# Substitutions in a minibinder against archease

The target is protein archease from Methanococcales: MYEYFETMADMGIIAKGNTLNEAFSESAKALTNLMVDINTIEKKIKKQFTISSEDEYSLLYDFLTELLILIDSEFSLFCQYDIDITVHKNNENEQEYILKCVAYGEELDKTKHQPKEEVKAITYHKMEIKNDNNEYNIRFIVDL

The starting minibinder, our first template: VRRKPLINDEDLTEEELLEQFENALDSIIEQFLIRLERPRRRGRDFERKARELGEKYGHYLEKAVENRAERFEAMAERRAQ

Computed backbone of the complex, before any changes:
Amino acid sequence: MYEYFETMADMGIIAKGNTLNEAFSESAKALTNLMVDINTIEKKIKKQFTISSEDEYSLLYDFLTELLILIDSEFSLFCQYDIDITVHKNNENEQEYILKCVAYGEELDKTKHQPKEEVKAITYHKMEIKNDNNEYNIRFIVDL
Amino acid sequence: VRRKPLINDEDLTEEELLEQFENALDSIIEQFLIRLERPRRRGRDFERKARELGEKYGHYLEKAVENRAERFEAMAERRAQ
């Protein structure tokens, strides 16, 4: 589940899930739906990518930023994100988060995918990831 | 002009296409540098990660260029008519 909150020059997103994987997936869907109506996207192609980060916040930032880059470079849109996040300790006893994503969607078709907002960047501003009673709540703000 | 939609360069002016292209390149390079700087280890792991990141982001750069080169060619053909 996701929802929006308005700011003066930016857009705020709240995404929820019963797992961190689900909350990240809902974050990606909300970002997508900000740019086009996600319900117009068919699952005709898939793309895979992996993100490695030091903590959950940098993982979210890197994941969503990679998605923006992928969309803009490949001219493709996605409506489903299968996410698997694992946490490991490296040889220096530091945490390492690894996110594997399989994104399903299709190539951009301007007659089908009506543009909504241009998202310029993900920000760390007021970013929050909380787990309350087995419900993950993600809040983040994007630049428009 | 307010905000432009993400991606639809067939209706873009040459100036708008160049601006979109510059923004795409900037995003790719900035994120590459951010991710490159996070694993601050030296030695074997840093070099391997840097190479992997370079290959991934190099691919994004290649696609950004390829997808826009055809549009620049089409614009040049229209002006030659």

The structures and binding outcomes here are all computed predictions, with no measurements behind them.

Trial 1. Under K56R, the binder's predicted affinity moves downward. K56, on helix 2, hydrogen-bonds to the backbone of target T50 and forms a salt bridge with target E66. Arginine keeps the charge, but the variant cannot be placed reliably on the target, so no particular contact can be blamed.

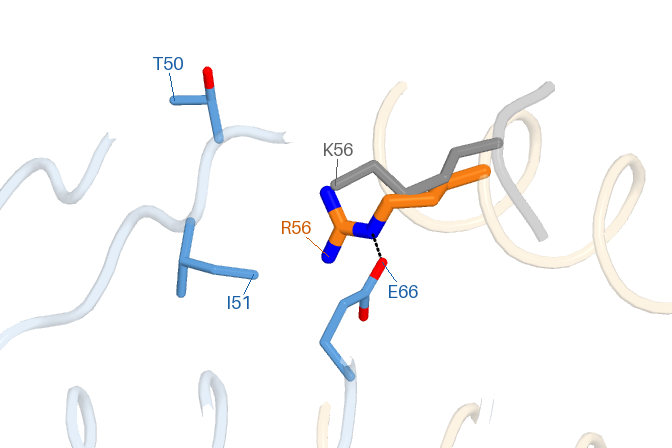
K56R beside target T50, I51 and E66, with the old side chain gray, the new one orange and target residues blue. The close-ups each come from a single predicted structure, whose polar contacts are dashed; the discussion ignores those that don't recur across predictions.

Trial 2. The binder is altered by R2G/R68Y, and its predicted grip is greatly tightened. On helix 2, Y68 gives up arginine's salt bridge to target D72 but stays against target F75, plausibly a good partner for an aromatic ring. In the N-terminal loop, G2 only grazes target E117, while binder K4 now meets target E118. Either substitution could be responsible, and both enter the template.

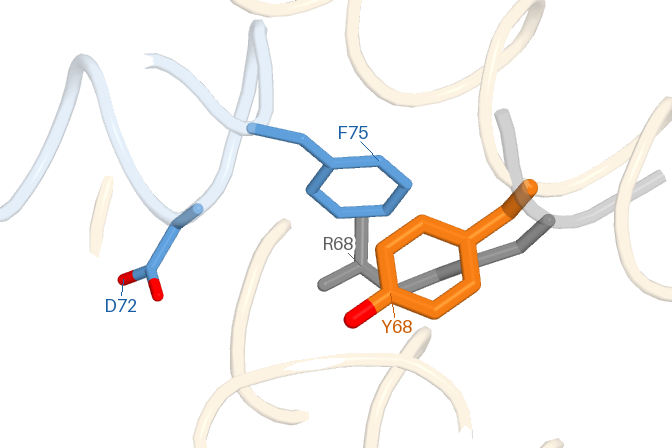
R68Y with target D72 and F75.

Trial 3. Applied to the template, R40L/A64T strongly disfavors modelled binding. Loop residue 40 loses its contact with target E54. Binder A64 sits against target S73, their backbones hydrogen-bonded, whereas T64 hardly reaches it and the binder shifts. A branched side chain may not fit so close an approach, though its effect is not isolated.

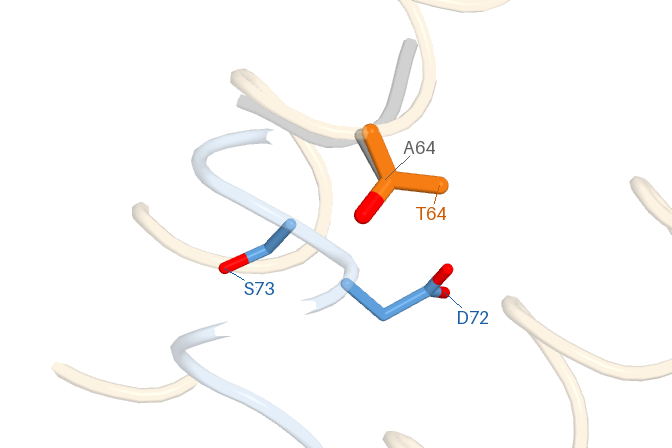
A64T with target D72 and S73.

Trial 4. When you put A24K into the binder, predicted affinity falls sharply. A24, on helix 1, rests against target D72, and with lysine no dependable binding mode emerges. The charges look complementary, so my guess is that the long side chain lacks room.

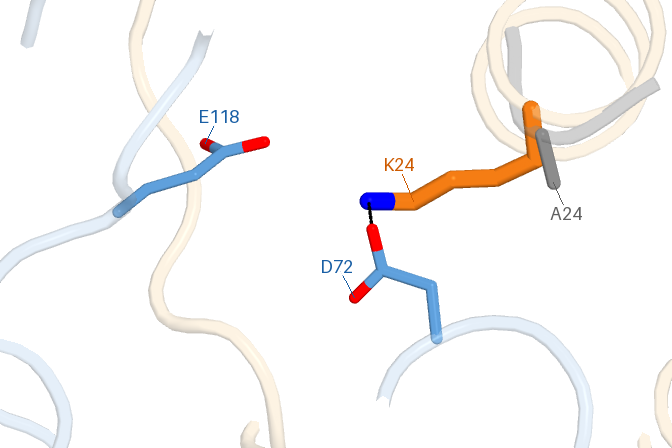
A24K near target D72 and E118.

Trial 5. Under K63Y, computed affinity moves downward. Lysine and tyrosine both lie against target S73 and E74 from helix 2, so the contacts do not explain the drop. Losing a positive charge beside the glutamate may contribute.

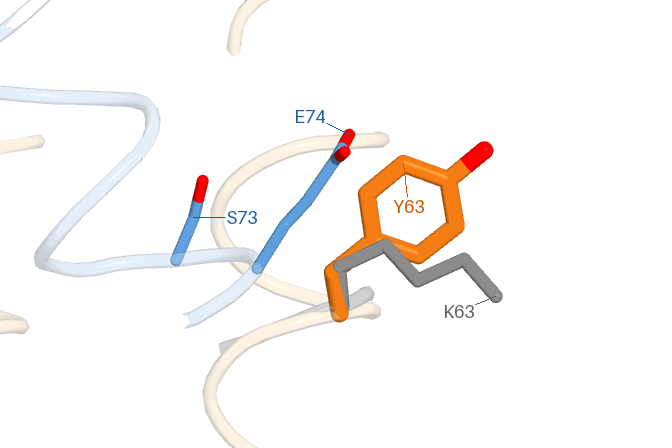
K63Y with target S73 and E74.

Trial 6. The binder is altered by I7W/R38N, and its expected grip is loosened. In the N-terminal loop, I7 only brushes target K110, while W7 spreads over target L108, K110, Q114 and P115. Between the helices, N38 trades a salt bridge with target D62 for a hydrogen bond to target E54, and binder K49 loses its pairing with target E96. The cost cannot be assigned to either substitution.

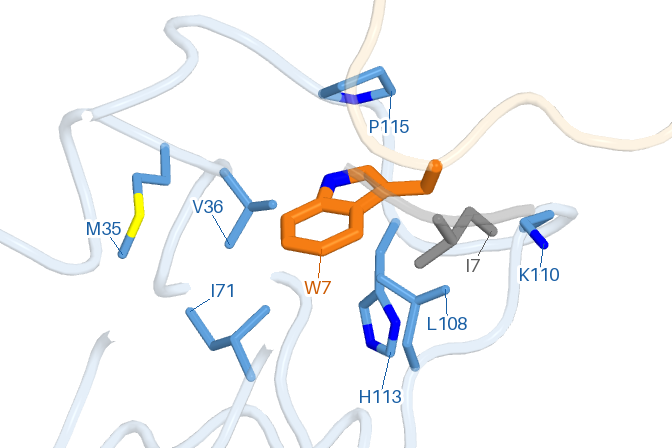
I7W among target residues including L108, K110 and P115.

Trial 7. Applied to the template, I7D is about binding-neutral in the prediction. Aspartate, like isoleucine, only skims target K110, and no salt bridge forms. This side chain seems to contribute little here, and the template keeps I7.

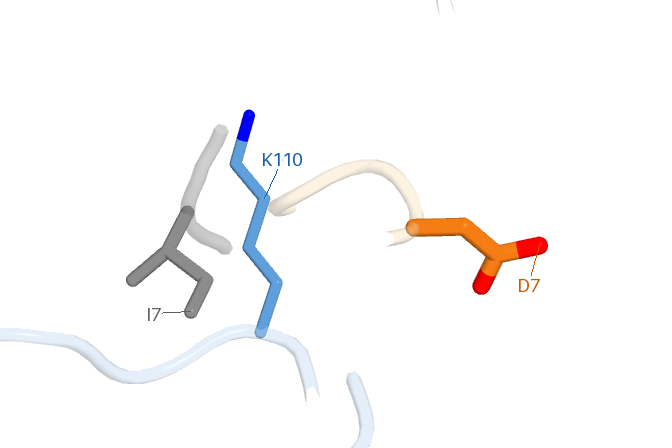
I7D near target K110, with the old binder laid onto the new pose.

Trial 8. When you put I7Y/Y57N into the binder, modelled affinity falls. Y7 reaches target P115, but on helix 2 N57 loses tyrosine's contact with target I69, and binder A24 leaves target D72. I suspect the uncovering of the hydrophobic isoleucine, although the pair leaves that unproven.

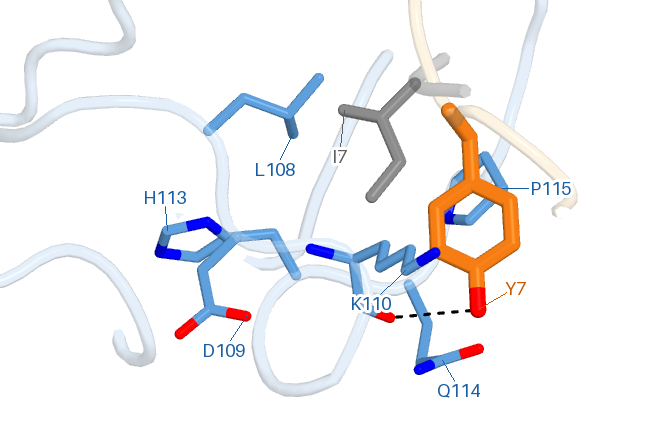
I7Y beside the target loop that includes K110, H113 and P115.

Trial 9. Under I7D/N8D, predicted affinity scarcely moves. Both loop positions make only glancing contact with target K110, before and after. Merely placing acids near a lysine apparently buys little, and neither is kept.

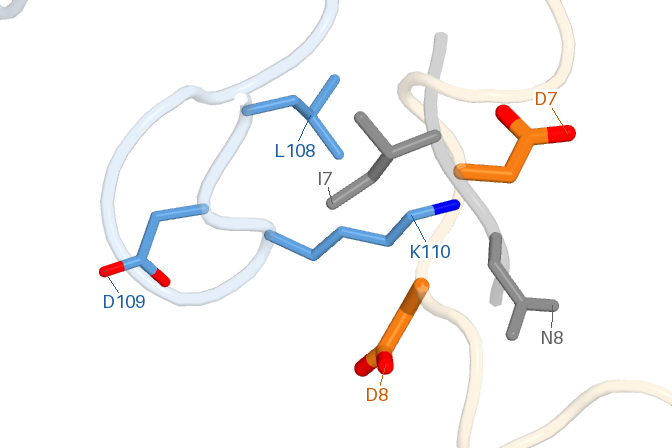
I7D/N8D with target L108, D109 and K110.

Trial 10. The binder is altered by K4N/Q31H, and its computed grip is tightened. N4 stays against target E118 and adds a backbone hydrogen bond to it. On helix 1, H31 keeps glutamine's contacts with target T65 and I69 and hydrogen-bonds to target D62. Binder P5, L6 and I28 also settle onto target F75, P115 and I69, respectively, so the gain may be distributed. Both substitutions join the template.

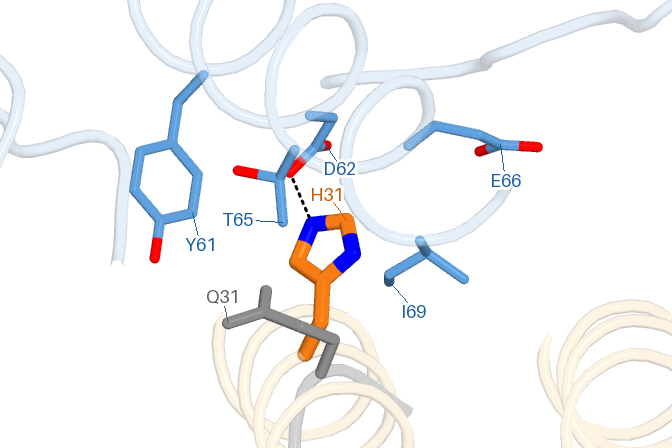
Q31H among target residues including D62, T65 and I69.

Trial 11. Applied to the template, N8H/K56R is predicted to be roughly binding-neutral. H8 adds a hydrogen bond to the backbone of target K110, and R56 reproduces lysine's links to target T50 and E66. Arginine is thus accommodated in this setting, unlike in trial 1, but the pair offers no advantage and is dropped.

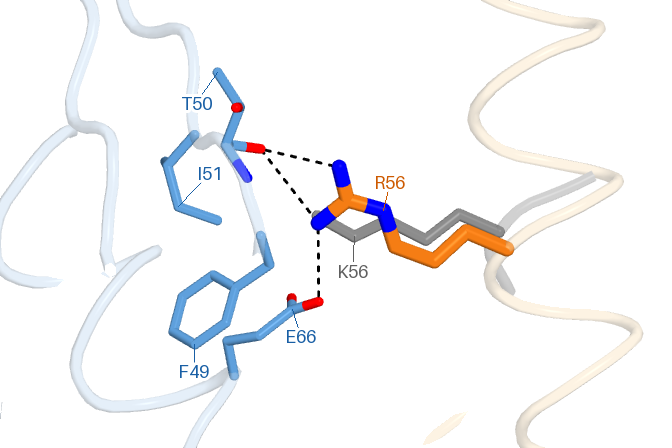
K56R with target F49, T50, I51 and E66.

Trial 12. When you put I34M/R38H into the binder, expected affinity falls steeply. On helix 1, M34 lies against target Y61 as isoleucine does. R38 forms salt bridges with target E54 and D62 and a hydrogen bond to target S58, whereas H38 reaches only E54. Binder H31 also lets go of target D62. Weakening this whole polar network may be the cause, but methionine could share the blame.

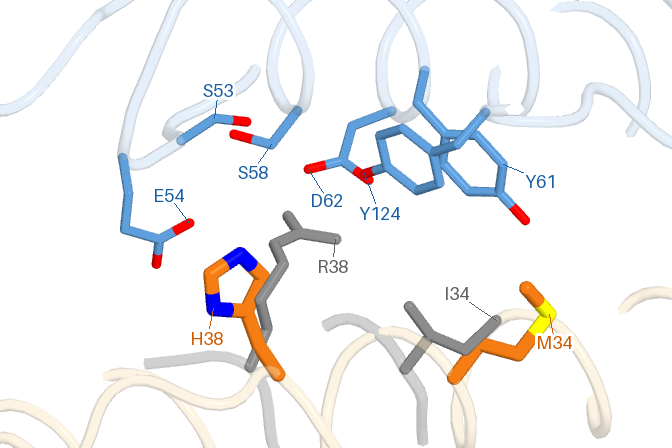
I34M/R38H near target E54, S58, Y61 and D62.

Trial 13. Under S27F, predicted affinity moves upward. Serine, on helix 1, scarcely reaches target I69 and D72, while phenylalanine lies across target T65, L68 and I69. Burying this largely nonpolar patch probably explains the gain, which comes even though binder H31 loses its hydrogen bond to target D62. F27 enters the template.

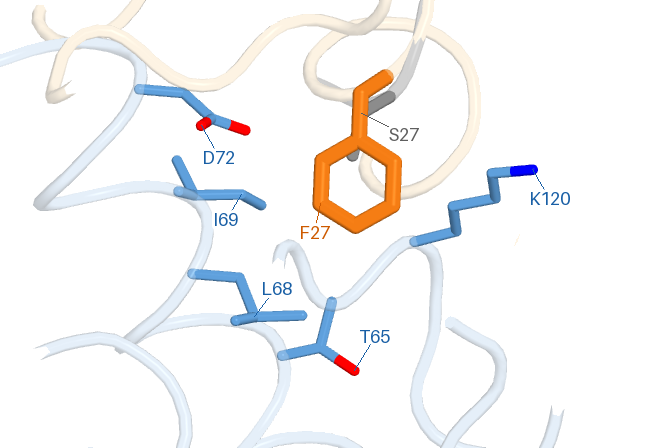
S27F among target residues including T65, L68 and I69.

Trial 14. The binder is altered by F27D/H31I, and its modelled grip is greatly loosened. D27 gives up the aromatic packing and brings a negative charge close to target D72, both likely penalties. I31 keeps contact with target T65 and exchanges target Y61 for I69, so its share is unclear. Binder R3 also loses contacts with target V119 and K120.

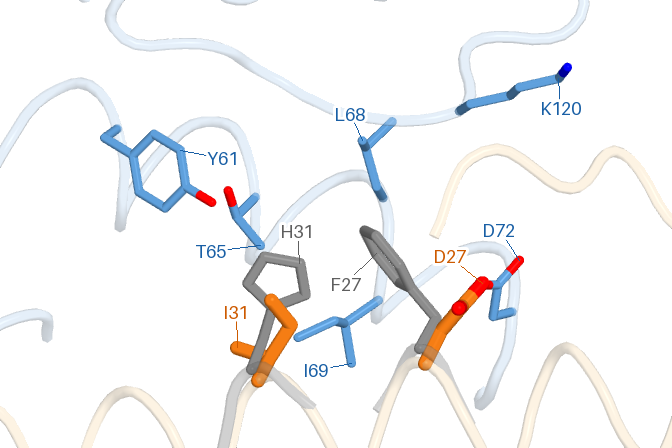
F27D/H31I near target Y61, T65, L68, I69 and D72.

Trial 15. Applied to the template, R3D/K56R disfavors predicted binding. In the N-terminal loop, R3 forms a salt bridge with target D72 and hydrogen-bonds along target E118, V119 and K120. D3 loses these and sits near the like charge of target E118. Since R56 retains its links to target T50 and E66, the charge reversal is the likelier cause.

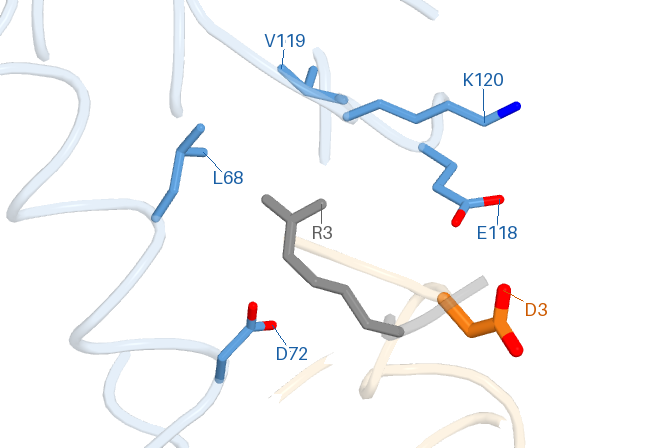
R3D near target D72, E118, V119 and K120.

Trial 16. When you put N67W into the binder, computed affinity falls sharply. N67, on helix 2, hydrogen-bonds to the backbone of target S73 and touches target F75. Tryptophan keeps only the latter contact, and binder R71 comes away from that ring. The lost bond and the added bulk probably both matter.

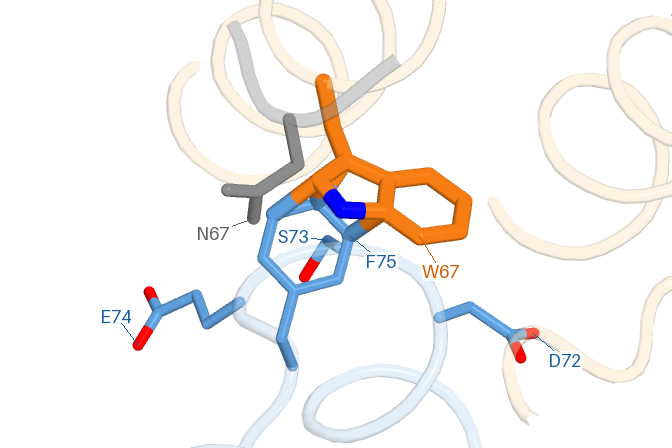
N67W with target D72, S73, E74 and F75.

Trial 17. Under D9S/Y60F, expected affinity stays about level. In the loop, S9 gives up a salt bridge to target K110. On helix 2, F60 loses the hydrogen bond to target E66 but still covers target E66, I69 and L70. The ring may matter more than its hydroxyl, though binder H31 regaining target D62 could mask a cost. The template is unchanged.

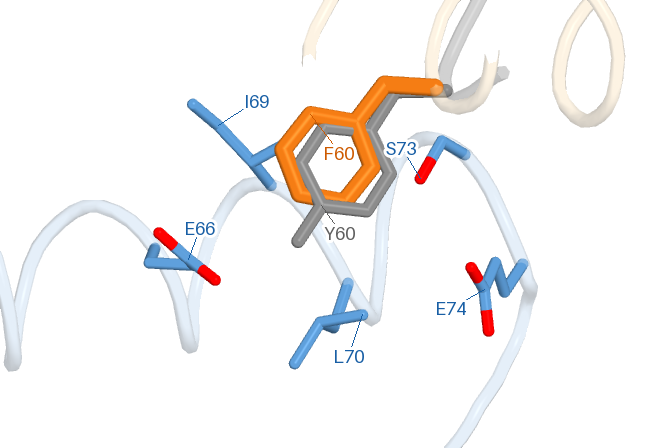
Y60F among target residues including E66, I69 and L70.

Trial 18. The binder is altered by R38L, and its predicted grip is kept much as it was. Leucine loses the salt bridge to target D62 and rests against target S53 and E54. Binder R41 and R42 form new salt bridges with target E54 and E94, respectively, perhaps compensating. Losing R38 therefore need not in itself explain trials 6 and 12. Leucine is not adopted.

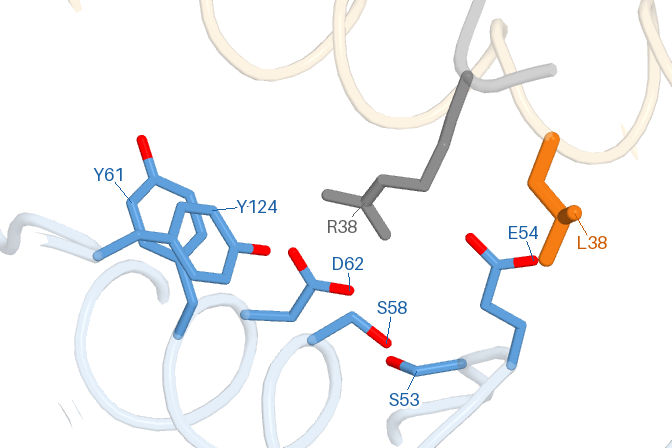
R38L near target S53, E54 and D62.

The best design is the template from trial 13, which carries R2G/K4N/S27F/Q31H/R68Y and is predicted to bind far better than the start: VGRNPLINDEDLTEEELLEQFENALDFIIEHFLIRLERPRRRGRDFERKARELGEKYGHYLEKAVENYAERFEAMAERRAQ

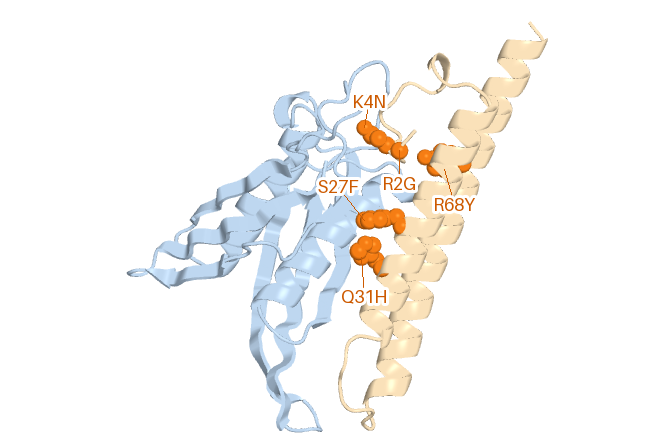
The final complex, with the target pale blue, the binder pale orange and side chains that differ from the start as orange spheres.

The predictions favor a binder that covers the nonpolar face formed by target T65, L68, I69 and L70. Phenylalanine at binder position 27 has the clearest support, and paired substitutions suggest keeping aromatic rings at 57 and 60. Around target S73 to F75, the preferred binder residues are a small A64, a hydrogen-bonding N67 and a positive K63. Binder G2 with Y68, and N4 with H31, are favored as pairs, with their individual shares unknown.

Around this core, the models favor positive side chains facing target acids, notably binder R3 at target D72 and binder K56 at target E66. There is some latitude at binder positions 7 to 9, and position 38 accepts leucine, although the pairs containing asparagine or histidine there fare worse. In the binder, the predictions argue against acids at 3 or 27, lysine at 24, tryptophan at 67 and probably branching at 64.